Target, a type II toxin-antitoxin RelE/ParE family toxin from Capnocytophaga: MHKQIIWAPKAELEYLSTLDFWIEHNKSSTYSQKIITEVEAAEKRIIQFPFSNPVVYQTSQKEIRRVIILYNFSLFYEIFPDRIEIVFFFDNRDNPEKLIF

Starting antibody Fv: VH: EVQLVESGPALVKPTQTLTLTCSFSGFSLDDRYIGVSWIRQPPGKALEWLALIQQLISREYITYSSSLKTRLTISKDTSKSQVVLTMTNMDPVDTATYYCARAERLDLYVEFGIDLWGRGTLVTVSS VL: QPVLTQPPSASGTPGQRVTISCSGSSSISGGYFFSWYQQVPGTAPKLLIYGDDERASGVPDRFSGSKSATSASLAISGLQSEDEADYYCAASRLGRNMRYVFGGGTKLTVL

The two are predicted to dock like this:
Amino acid sequence: MHKQIIWAPKAELEYLSTLDFWIEHNKSSTYSQKIITEVEAAEKRIIQFPFSNPVVYQTSQKEIRRVIILYNFSLFYEIFPDRIEIVFFFDNRDNPEKLIF
Amino acid sequence: EVQLVESGPALVKPTQTLTLTCSFSGFSLDDRYIGVSWIRQPPGKALEWLALIQQLISREYITYSSSLKTRLTISKDTSKSQVVLTMTNMDPVDTATYYCARAERLDLYVEFGIDLWGRGTLVTVSS
Amino acid sequence: QPVLTQPPSASGTPGQRVTISCSGSSSISGGYFFSWYQQVPGTAPKLLIYGDDERASGVPDRFSGSKSATSASLAISGLQSEDEADYYCAASRLGRNMRYVFGGGTKLTVL
């Protein structure tokens, strides 16, 4: 039985906002297309090997893992019985206090 | 095979609200990067885009023509494979053929097209 | 609000190459992509070109699209009588605020 990836609302909005920002900043979609390519490749790897990425936050009830995208971005995810949830998409140069698990 | 069919009244009186239903098959609005758009065409005139409802990643997004947005509401019922457009305060200038159509990401990443169109339904607004 | 301008008409004879232009207002940015639609009178529009220059499934390779800055062009080589139709350009961009804009259409007559 394979798991489905679901994005939390904040993660999806941050991801789409990042794509929009780079299109406007560069007046071109080329870099945002590259981000999309790498994010979708990372999603496939997360589905195939969900436990292979480092744990970066853990409590007795929660375990968050991280995948780096293009050196500058991170996907943070949590594994559930029926799904994998992307809980953050994050620009690694942004304020780390925004990461609230 | 993918199909879209428009349904609704052929005649509407001025000031009334138009409700159009798009019934579709062969795809789901819960899939990524897929949506339904409404476009109209007054007789002998150009195509005019009205609205889009689409799923991007895990959530739906709705956009409207900026000139008509105060009159338009679009919604979906995934269980019925339907999209509904409501347009308030109809006027004779709104007489047109109304199309629903699929909007889909046709290249893997960023390129969308309105790739499959219904046959359209003529709505006449007349006293 | 972006605006797309097309010539209202174009014409050619069988075998010729015809080009239909689509001029975008300055609010069209480099993040927009263009598409082209063919509408035979009395029928629904049909997608010809998406992503500026990609042919939709089943579209003959004598149809081609191109983009330069804020403008797009549809070229039809080896013109045939069945190409007589209305042609619309459209523009849109990626994002949660995606909107479409259509040009005014070009009536192509095959003489």
């Amino acid at each position: 039985m394979h798991k489905q990836i679901i994005w939390a609302p904040k993660a999806e909005l941050e991801y789409l906002s990042t794509l929009d920002f780079w299109i406007e900043h560069n007046k071109s979609s080329t870099y945002s297309q590259k981000i999309i390519t790498e994010v979708e490749a990372a999603e496939k790897r997360i589905i195939q090997f969900p436990f292979s990425n480092p744990v970066v936050y853990q409590t007795s009830q929660k375990e968050i893992r991280r995948v780096i995208i293009l050196y500058n971005f991170s996907l943070f995810y949590e594994i559930f019985p029926d799904r994998i949830e992307i809980v953050f998409f994050f620009d690694n140069r942004d304020n780390p206090e925004k990461l609230i698990f | 095979e993918v199909q879209l069919v428009e349904s609704g009244p052929a005649l509407v009186k001025p000031t009334q609200t138009l409700t159009l239903t798009c019934s579709f098959s062969g795809f789901s609005l819960d899939d990524r990067y897929i949506g339904v758009s409404w476009i109209r065409q007054p007789p002998g005139k150009a195509l005019e885009w009205l609205a889009l409802i689409q799923q991007l990643i895990s959530r739906e997004y709705i956009t409207y023509s900026s000139s008509l947005k105060t009159r338009l509401t679009i919604s979906k019922d995934t269980s019925k494979s339907q999209v509904v457009l409501t347009m308030t305060n109809m006027d004779p200038v709104d007489t047109a053929t109304y199309y629903c159509a699929r909007a889909e990401r046709l290249d893997l990443y960023v390129e969308f097209g309105i790739d499959l169109w219904g046959r359209g339904t003529l709505v006449t607004v007349s006293s | 609000q972006p605006v797309l301008t097309q010539p209202p008409s174009a014409s050619g004879t069988p075998g010729q190459r015809v080009t239909i232009s689509c001029s975008g207002s300055s609010s069209i940015s480099g993040g927009y992509f263009f598409s082209w639609y063919q509408q035979v009178p009395g029928t629904a529009p049909k997608l010809l070109i998406y992503g500026d220059d990609e042919r939709a499934s089943g579209v003959p390779d004598r149809f081609s699209g191109s983009k330069s800055a804020t403008s797009a062009s549809l070229a039809i080589s080896g013109l045939q009588s069945e190409d007589e139709a209305d042609y619309y350009c459209a523009a849109s961009r990626l994002g949660r605020n995606m909107r479409y804009v259509f040009g005014g259409g070009t009536k192509l007559t095959v003489l």

The site was mostly helical, with a strand edge at target I5 to W7, hydrophobic L16, L19, I23 and I36, and acidic E12, D20, E24, E40 and E43. Numbering is sequential along each chain. All structures and binding effects were computed, not measured.

## Mutant 1

Heavy-chain R32F/S58L/R105I came with light-chain L94Y. The arginines had formed salt bridges with target E43 and E40, the serine had hydrogen-bonded to the target W7 backbone, and the leucine had rested on target I23. Predicted binding strength shrank sharply. No reliable pose emerged, possibly because both salt bridges were removed.

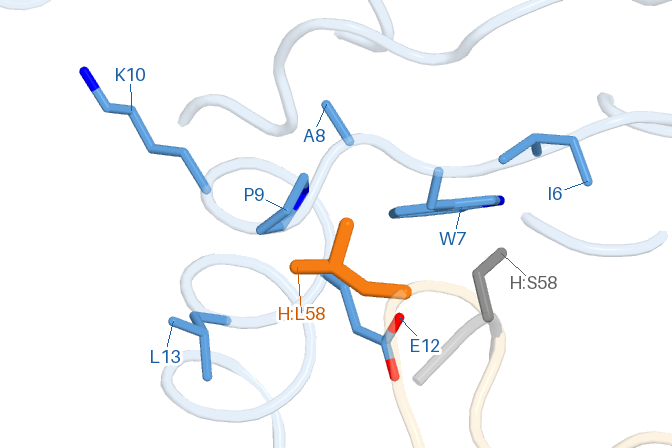
Heavy-chain S58L overlaid on the earlier pose near target W7 and E12, with the old side chain gray, the new orange and the target blue. The close-ups each come from a single predicted structure, whose polar contacts are dashed; the discussion ignores those that don't recur across predictions.

## Mutant 2

Heavy-chain I57H/R59F/Y61R/Y109T replaced three residues gripping target E12 and a tyrosine with no stable partner. Against the current lead, modelled binding was far weaker. The complex was too uncertain to read, though disruption around E12 was a plausible cause.

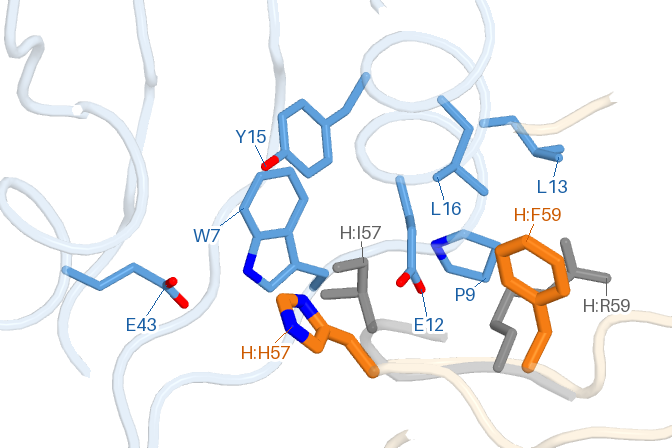
Heavy-chain I57H/R59F near target W7, P9 and E12.

## Mutant 3

Heavy-chain R105L/V110Y changed the arginine paired with target E40 and the valine against target Q33 and I36. This lowered predicted affinity. The leucine found no partner and the tyrosine only grazed Q33, suggesting that neither replaced what was lost.

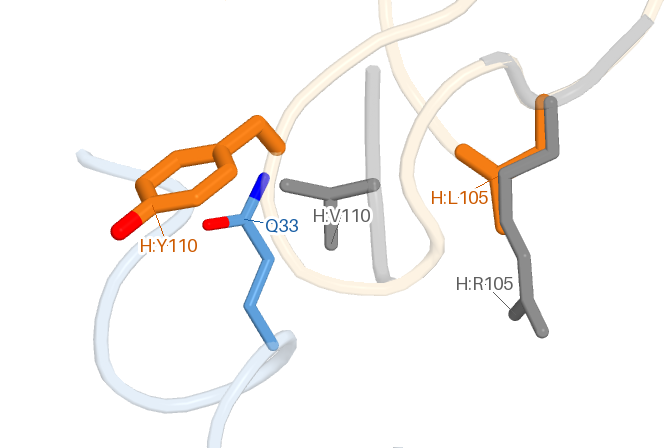
Heavy-chain R105L/V110Y near target Q33, with the old binder overlaid on the new pose.

## Mutant 4

Heavy-chain L56G/R105L/Y109A came with light-chain G95R. The leucine had touched target L16 and the arginine E40; the other two had little or no contact. The combination was computed to be unfavorable for binding. The pose shifted, and new contacts, including a salt bridge from heavy-chain R59 to target E12, apparently did not cover the losses.

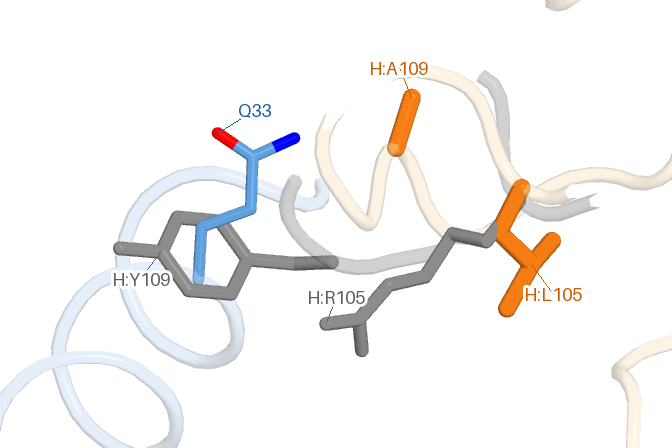
Heavy-chain R105L/Y109A near target Q33, with the old binder overlaid on the new pose.

## Mutant 5

Heavy-chain R32T/R59Q/R105I and light-chain R93I removed arginines that had contacted target E43, E12, E40 and E24, respectively. The predicted effect on target binding was strongly unfavorable. No dependable pose remained, consistent with an acidic site needing positive partners.

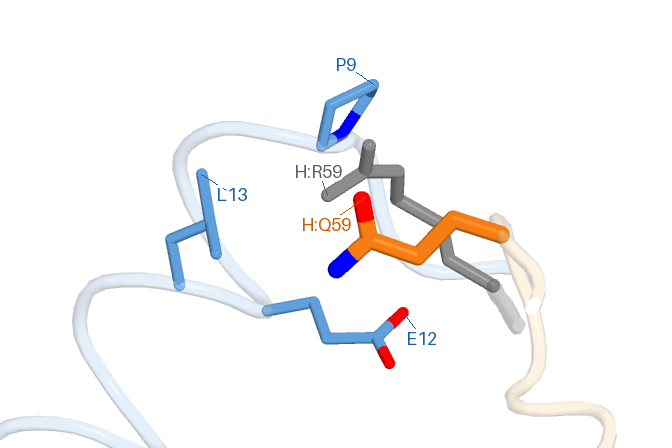
Heavy-chain R59Q overlaid on the earlier pose near target P9, E12 and L13.

## Mutant 6

Heavy-chain D31T/L108A changed residues without stable contacts, while light-chain G30D/L94F changed a glycine skimming target K27 and S28 and the leucine on I23. Predicted binding strength grew, and this became the current lead.

Light-chain F94 lay against target L16 and L19, and light-chain D30 against target K27. Heavy-chain I57, Y109 and V110 also gained packing. The aromatic ring may have covered the hydrophobic patch better, but no change was isolated.

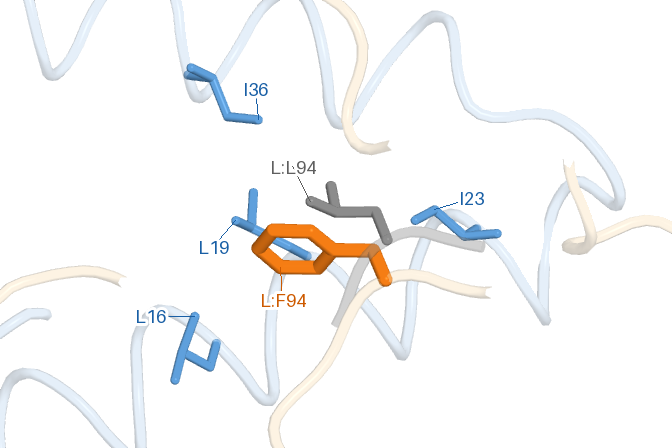
Light-chain L94F among target L16, L19, I23 and I36.

## Mutant 7

Heavy-chain Y61I came with light-chain F33R. The tyrosine had hydrogen-bonded to target E12 and touched L16; the phenylalanine had rested on target S29. Compared with the current lead, predicted binding was much weaker. The arginine hydrogen-bonded to S29, but the isoleucine only brushed L16, and heavy-chain S58 lost its hold on target W7. A loosened CDR-H2 probably outweighed the gains.

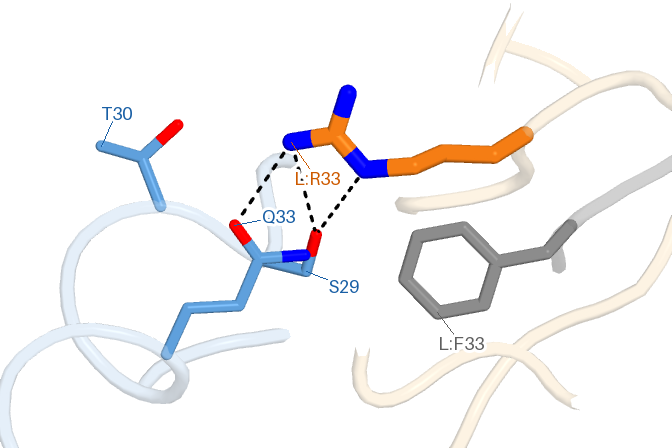
Light-chain F33R near target S29, T30 and Q33.

## Mutant 8

Heavy-chain S58H altered the serine at the target's strand edge, while light-chain D30N/F33W/F94H altered residues on target K27, S29 and the L16 and L19 patch. Together they lowered expected affinity. Heavy-chain H58 added a hydrogen bond to the target I5 backbone, but light-chain H94 moved toward target D20, I23 and E24. Leaving L16 and L19 may have cost more than the new contacts returned.

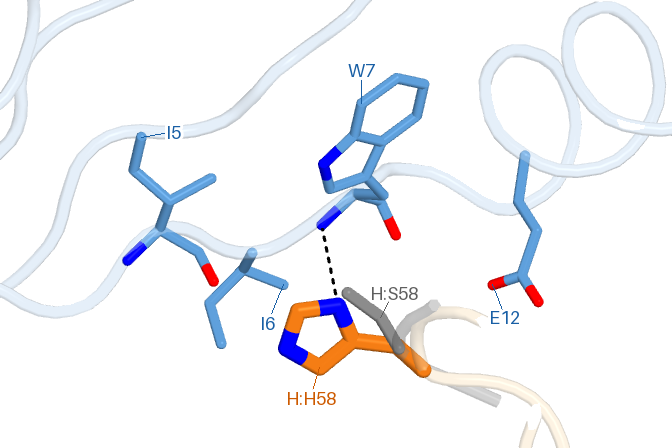
Heavy-chain S58H beside target I5, I6, W7 and E12.

## Mutant 9

Heavy-chain Y33I/L56M/S58V/Y109T changed a tyrosine grazing target Y15 and E40, plus residues against target L16, W7 and Q33. The set was highly unfavorable for modelled binding. Without a trustworthy pose, the contacts could not explain why.

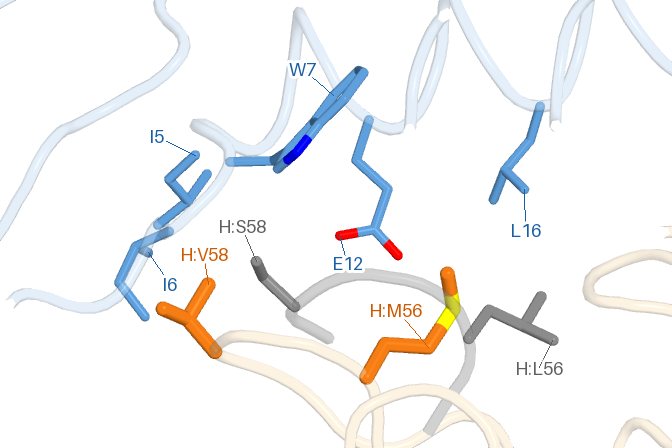
Heavy-chain L56M/S58V overlaid on the earlier pose near target W7, E12 and L16.

## Mutant 10

Heavy-chain R59F/A108Y came with light-chain S29R/F33S. The arginine had lain against target P9 and E12 and the phenylalanine against target S29; the others had been peripheral. The predicted effect was very unfavorable. The binder could not be placed reliably, leaving the cause open.

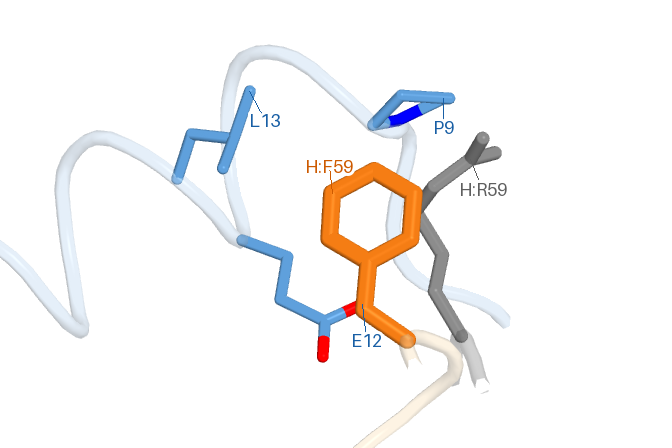
Heavy-chain R59F near target P9, E12 and L13.

## Mutant 11

Heavy-chain R59H and light-chain R96L replaced two arginines, the first against target P9 and E12, the second against target L13 and L16. Computed binding strength grew, and this became the current lead.

Both replacements kept that packing. The histidine added a hydrogen bond to the target W7 backbone, and the leucine's backbone bonded to target D20. Heavy-chain Y33 and Y109 gained hydrogen bonds to target E40 and Q33. Neither arginine had held a salt bridge in the preceding lead, which may explain why their charges were dispensable.

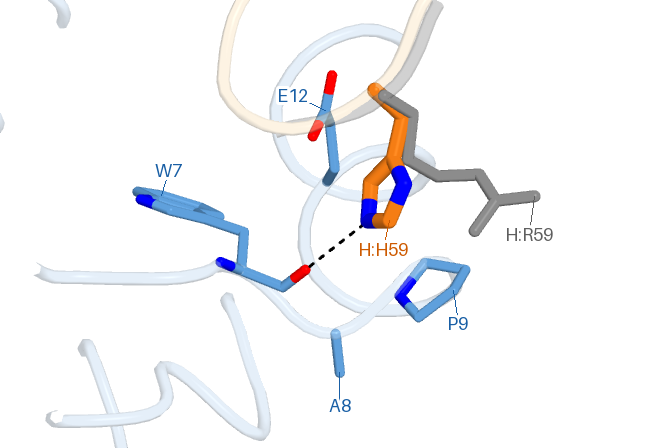
Heavy-chain R59H near target W7, P9 and E12.

## Mutant 12

Heavy-chain H59G/R105N removed the histidine bonded to target W7 and the arginine paired with target E40. Against the current lead, predicted binding was far weaker. No pose was convincing; glycine offers no side chain, and asparagine probably lacked the reach and charge for E40.

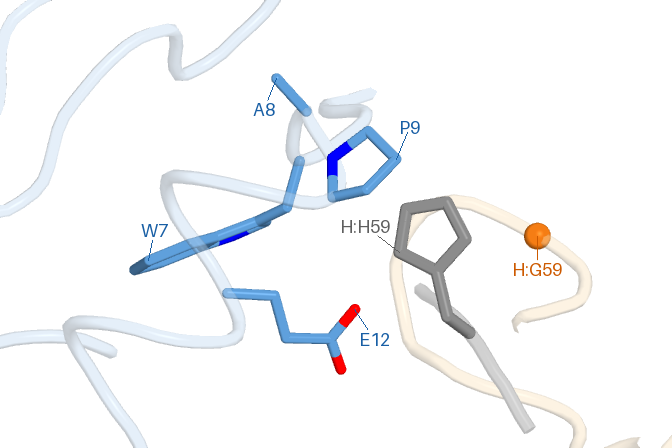
Heavy-chain H59G near target W7, P9 and E12.

## Mutant 13

Heavy-chain I57E/S58D changed neighbors that had pressed against target W7 and bonded to E12 through their backbones. This greatly lowered predicted affinity. The pose was unresolved, but two carboxylates so near E12 would likely be repelled.

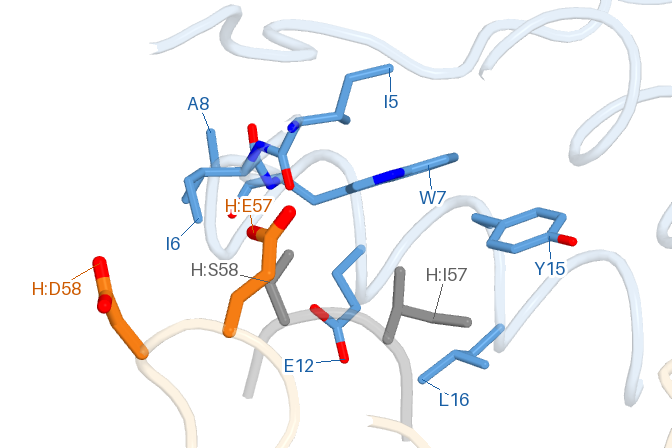
Heavy-chain I57E/S58D overlaid on the earlier pose near target W7, E12 and Y15.

## Mutant 14

Heavy-chain R32K/R105P/Y109F changed the partners of target E43, E40 and Q33, and light-chain S29L a serine grazing target K27. The combination was strongly unfavorable for predicted binding. The lysine bridged both glutamates and the phenylalanine stayed on Q33 without the backbone hydrogen bond, while proline and leucine made no lasting contact. The lysine apparently could not stand in for both arginines, or proline strained CDR-H3.

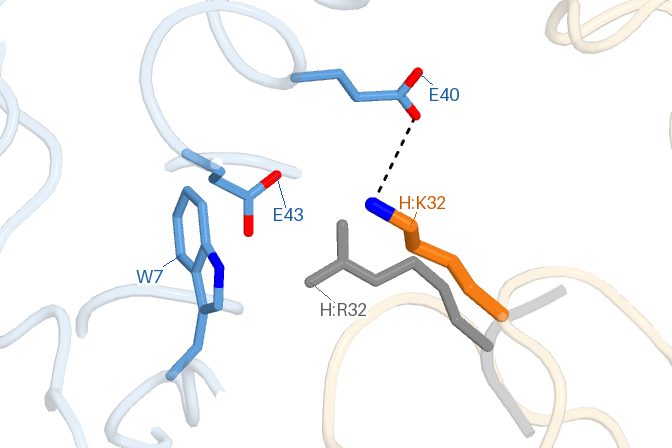
Heavy-chain R32K near target W7, E40 and E43.

## Mutant 15

Heavy-chain I57T/R105Y changed the isoleucine against target W7, E12 and Y15 and the arginine at target E40. The computed effect on binding was very unfavorable. Threonine lost Y15, the new tyrosine found no partner, and heavy-chain Y33 lost its hydrogen bond to target E40. Thinner packing and an unpaired E40 probably both contributed.

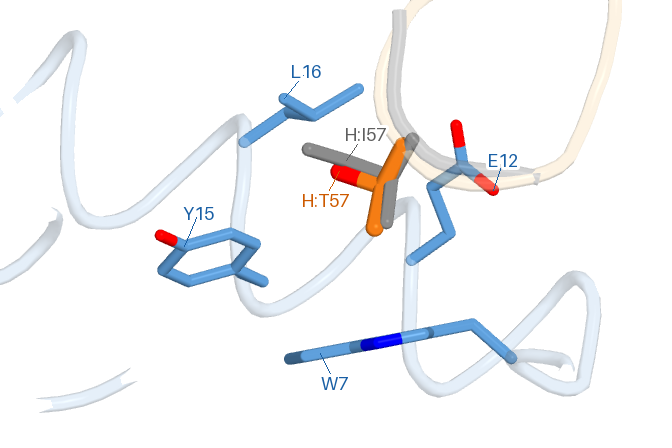
Heavy-chain I57T near target W7, E12, Y15 and L16.

## Mutant 16

Heavy-chain I57F/Y61F changed two partners of target E12. Light-chain R93F/G95R changed the arginine bridging target D20 and E24 and a glycine brushing D20. Predicted binding strength shrank steeply. No reliable pose resulted; crowding, the missing tyrosine hydroxyl and the lost salt bridges were all candidate causes.

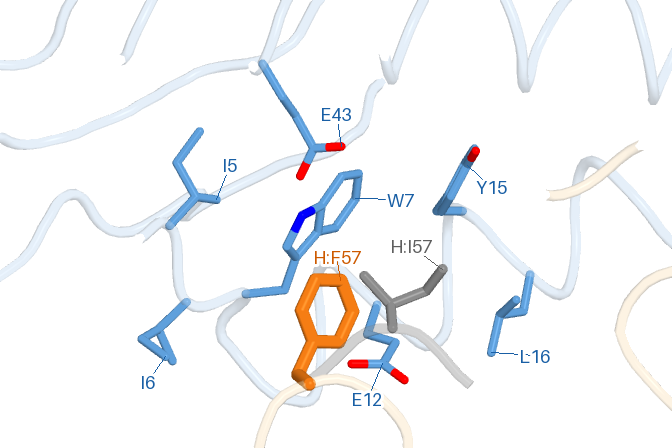
Heavy-chain I57F overlaid on the earlier pose near target W7, E12 and Y15.

## Mutant 17

Heavy-chain R32E/S58L/H59V/R105H replaced the arginines at target E43 and E40 and both residues bonded to the target W7 backbone. Relative to the current lead, modelled binding was much weaker. The placement was uncertain, but a glutamate facing E43 plausibly turned attraction into repulsion.

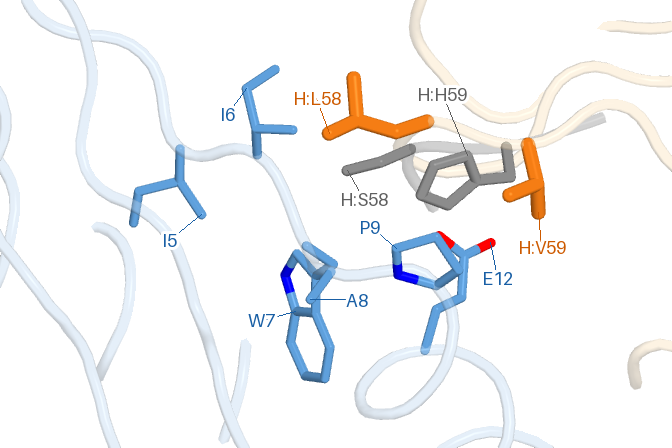
Heavy-chain S58L/H59V overlaid on the earlier pose near target W7, P9 and E12.

## Mutant 18

Heavy-chain R32N/L56I changed partners of target E43 and L16. Light-chain D30Q/F94V changed an aspartate skimming target K27 and the ring on target L16, L19 and I36. This lowered predicted affinity considerably. Isoleucine kept L16 and glutamine met K27, but asparagine lost the salt bridge and valine only grazed target D20 and I23. Those losses likely dominated.

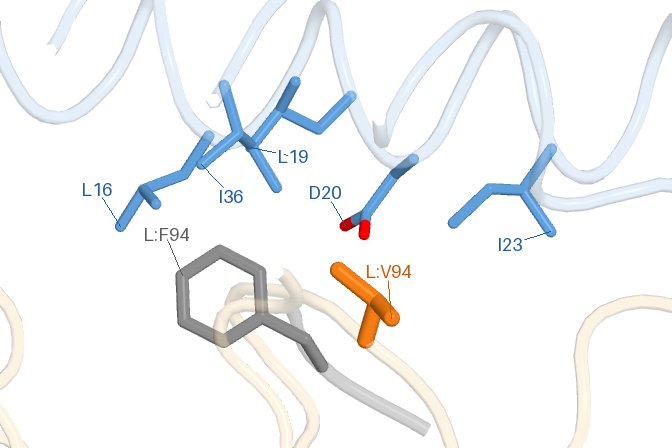
Light-chain F94V near target L16, L19, I23 and I36.

## What the target wants

The best design was mutant 11, predicted to bind far better than the start, with heavy-chain D31T/R59H/L108A and light-chain G30D/L94F/R96L.

Final sequence: VH: EVQLVESGPALVKPTQTLTLTCSFSGFSLDTRYIGVSWIRQPPGKALEWLALIQQLISHEYITYSSSLKTRLTISKDTSKSQVVLTMTNMDPVDTATYYCARAERLDAYVEFGIDLWGRGTLVTVSS VL: QPVLTQPPSASGTPGQRVTISCSGSSSISDGYFFSWYQQVPGTAPKLLIYGDDERASGVPDRFSGSKSATSASLAISGLQSEDEADYYCAASRFGLNMRYVFGGGTKLTVL

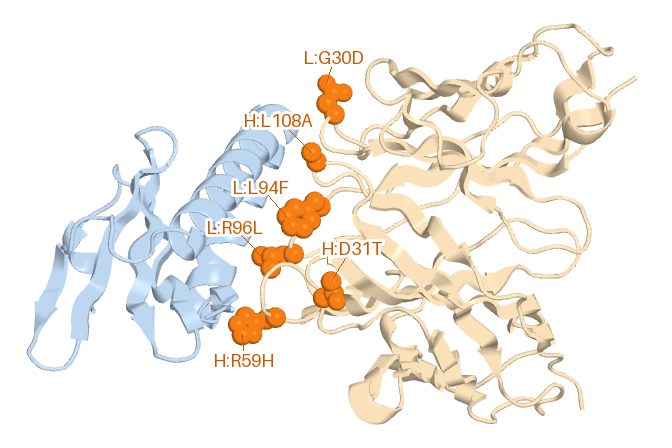
The final complex, with the target pale blue, the binder pale orange and side chains that differ from the start as orange spheres.

The predictions favored a close-fitting CDR-H2 around target W7, E12 and L16: aliphatic heavy-chain L56 and I57 for packing, small S58 and polar H59 for the target's backbone, and Y61 for a hydrogen bond to its glutamate. They favored arginine where it met an acid, at heavy-chain 32 and 105 and light-chain 93. Over the hydrophobic helix face, they preferred light-chain F94 and L96, with heavy-chain Y109 and V110 covering target Q33 and I36.

The predictions argued against removing those salt bridges, putting acids beside target E12, enlarging heavy-chain S58, or placing a small or polar residue at light-chain 94. Every mutant that replaced heavy-chain I57, S58, Y61 or R105 fared worse. Because changes always came in groups, each preference for a single position remained an inference.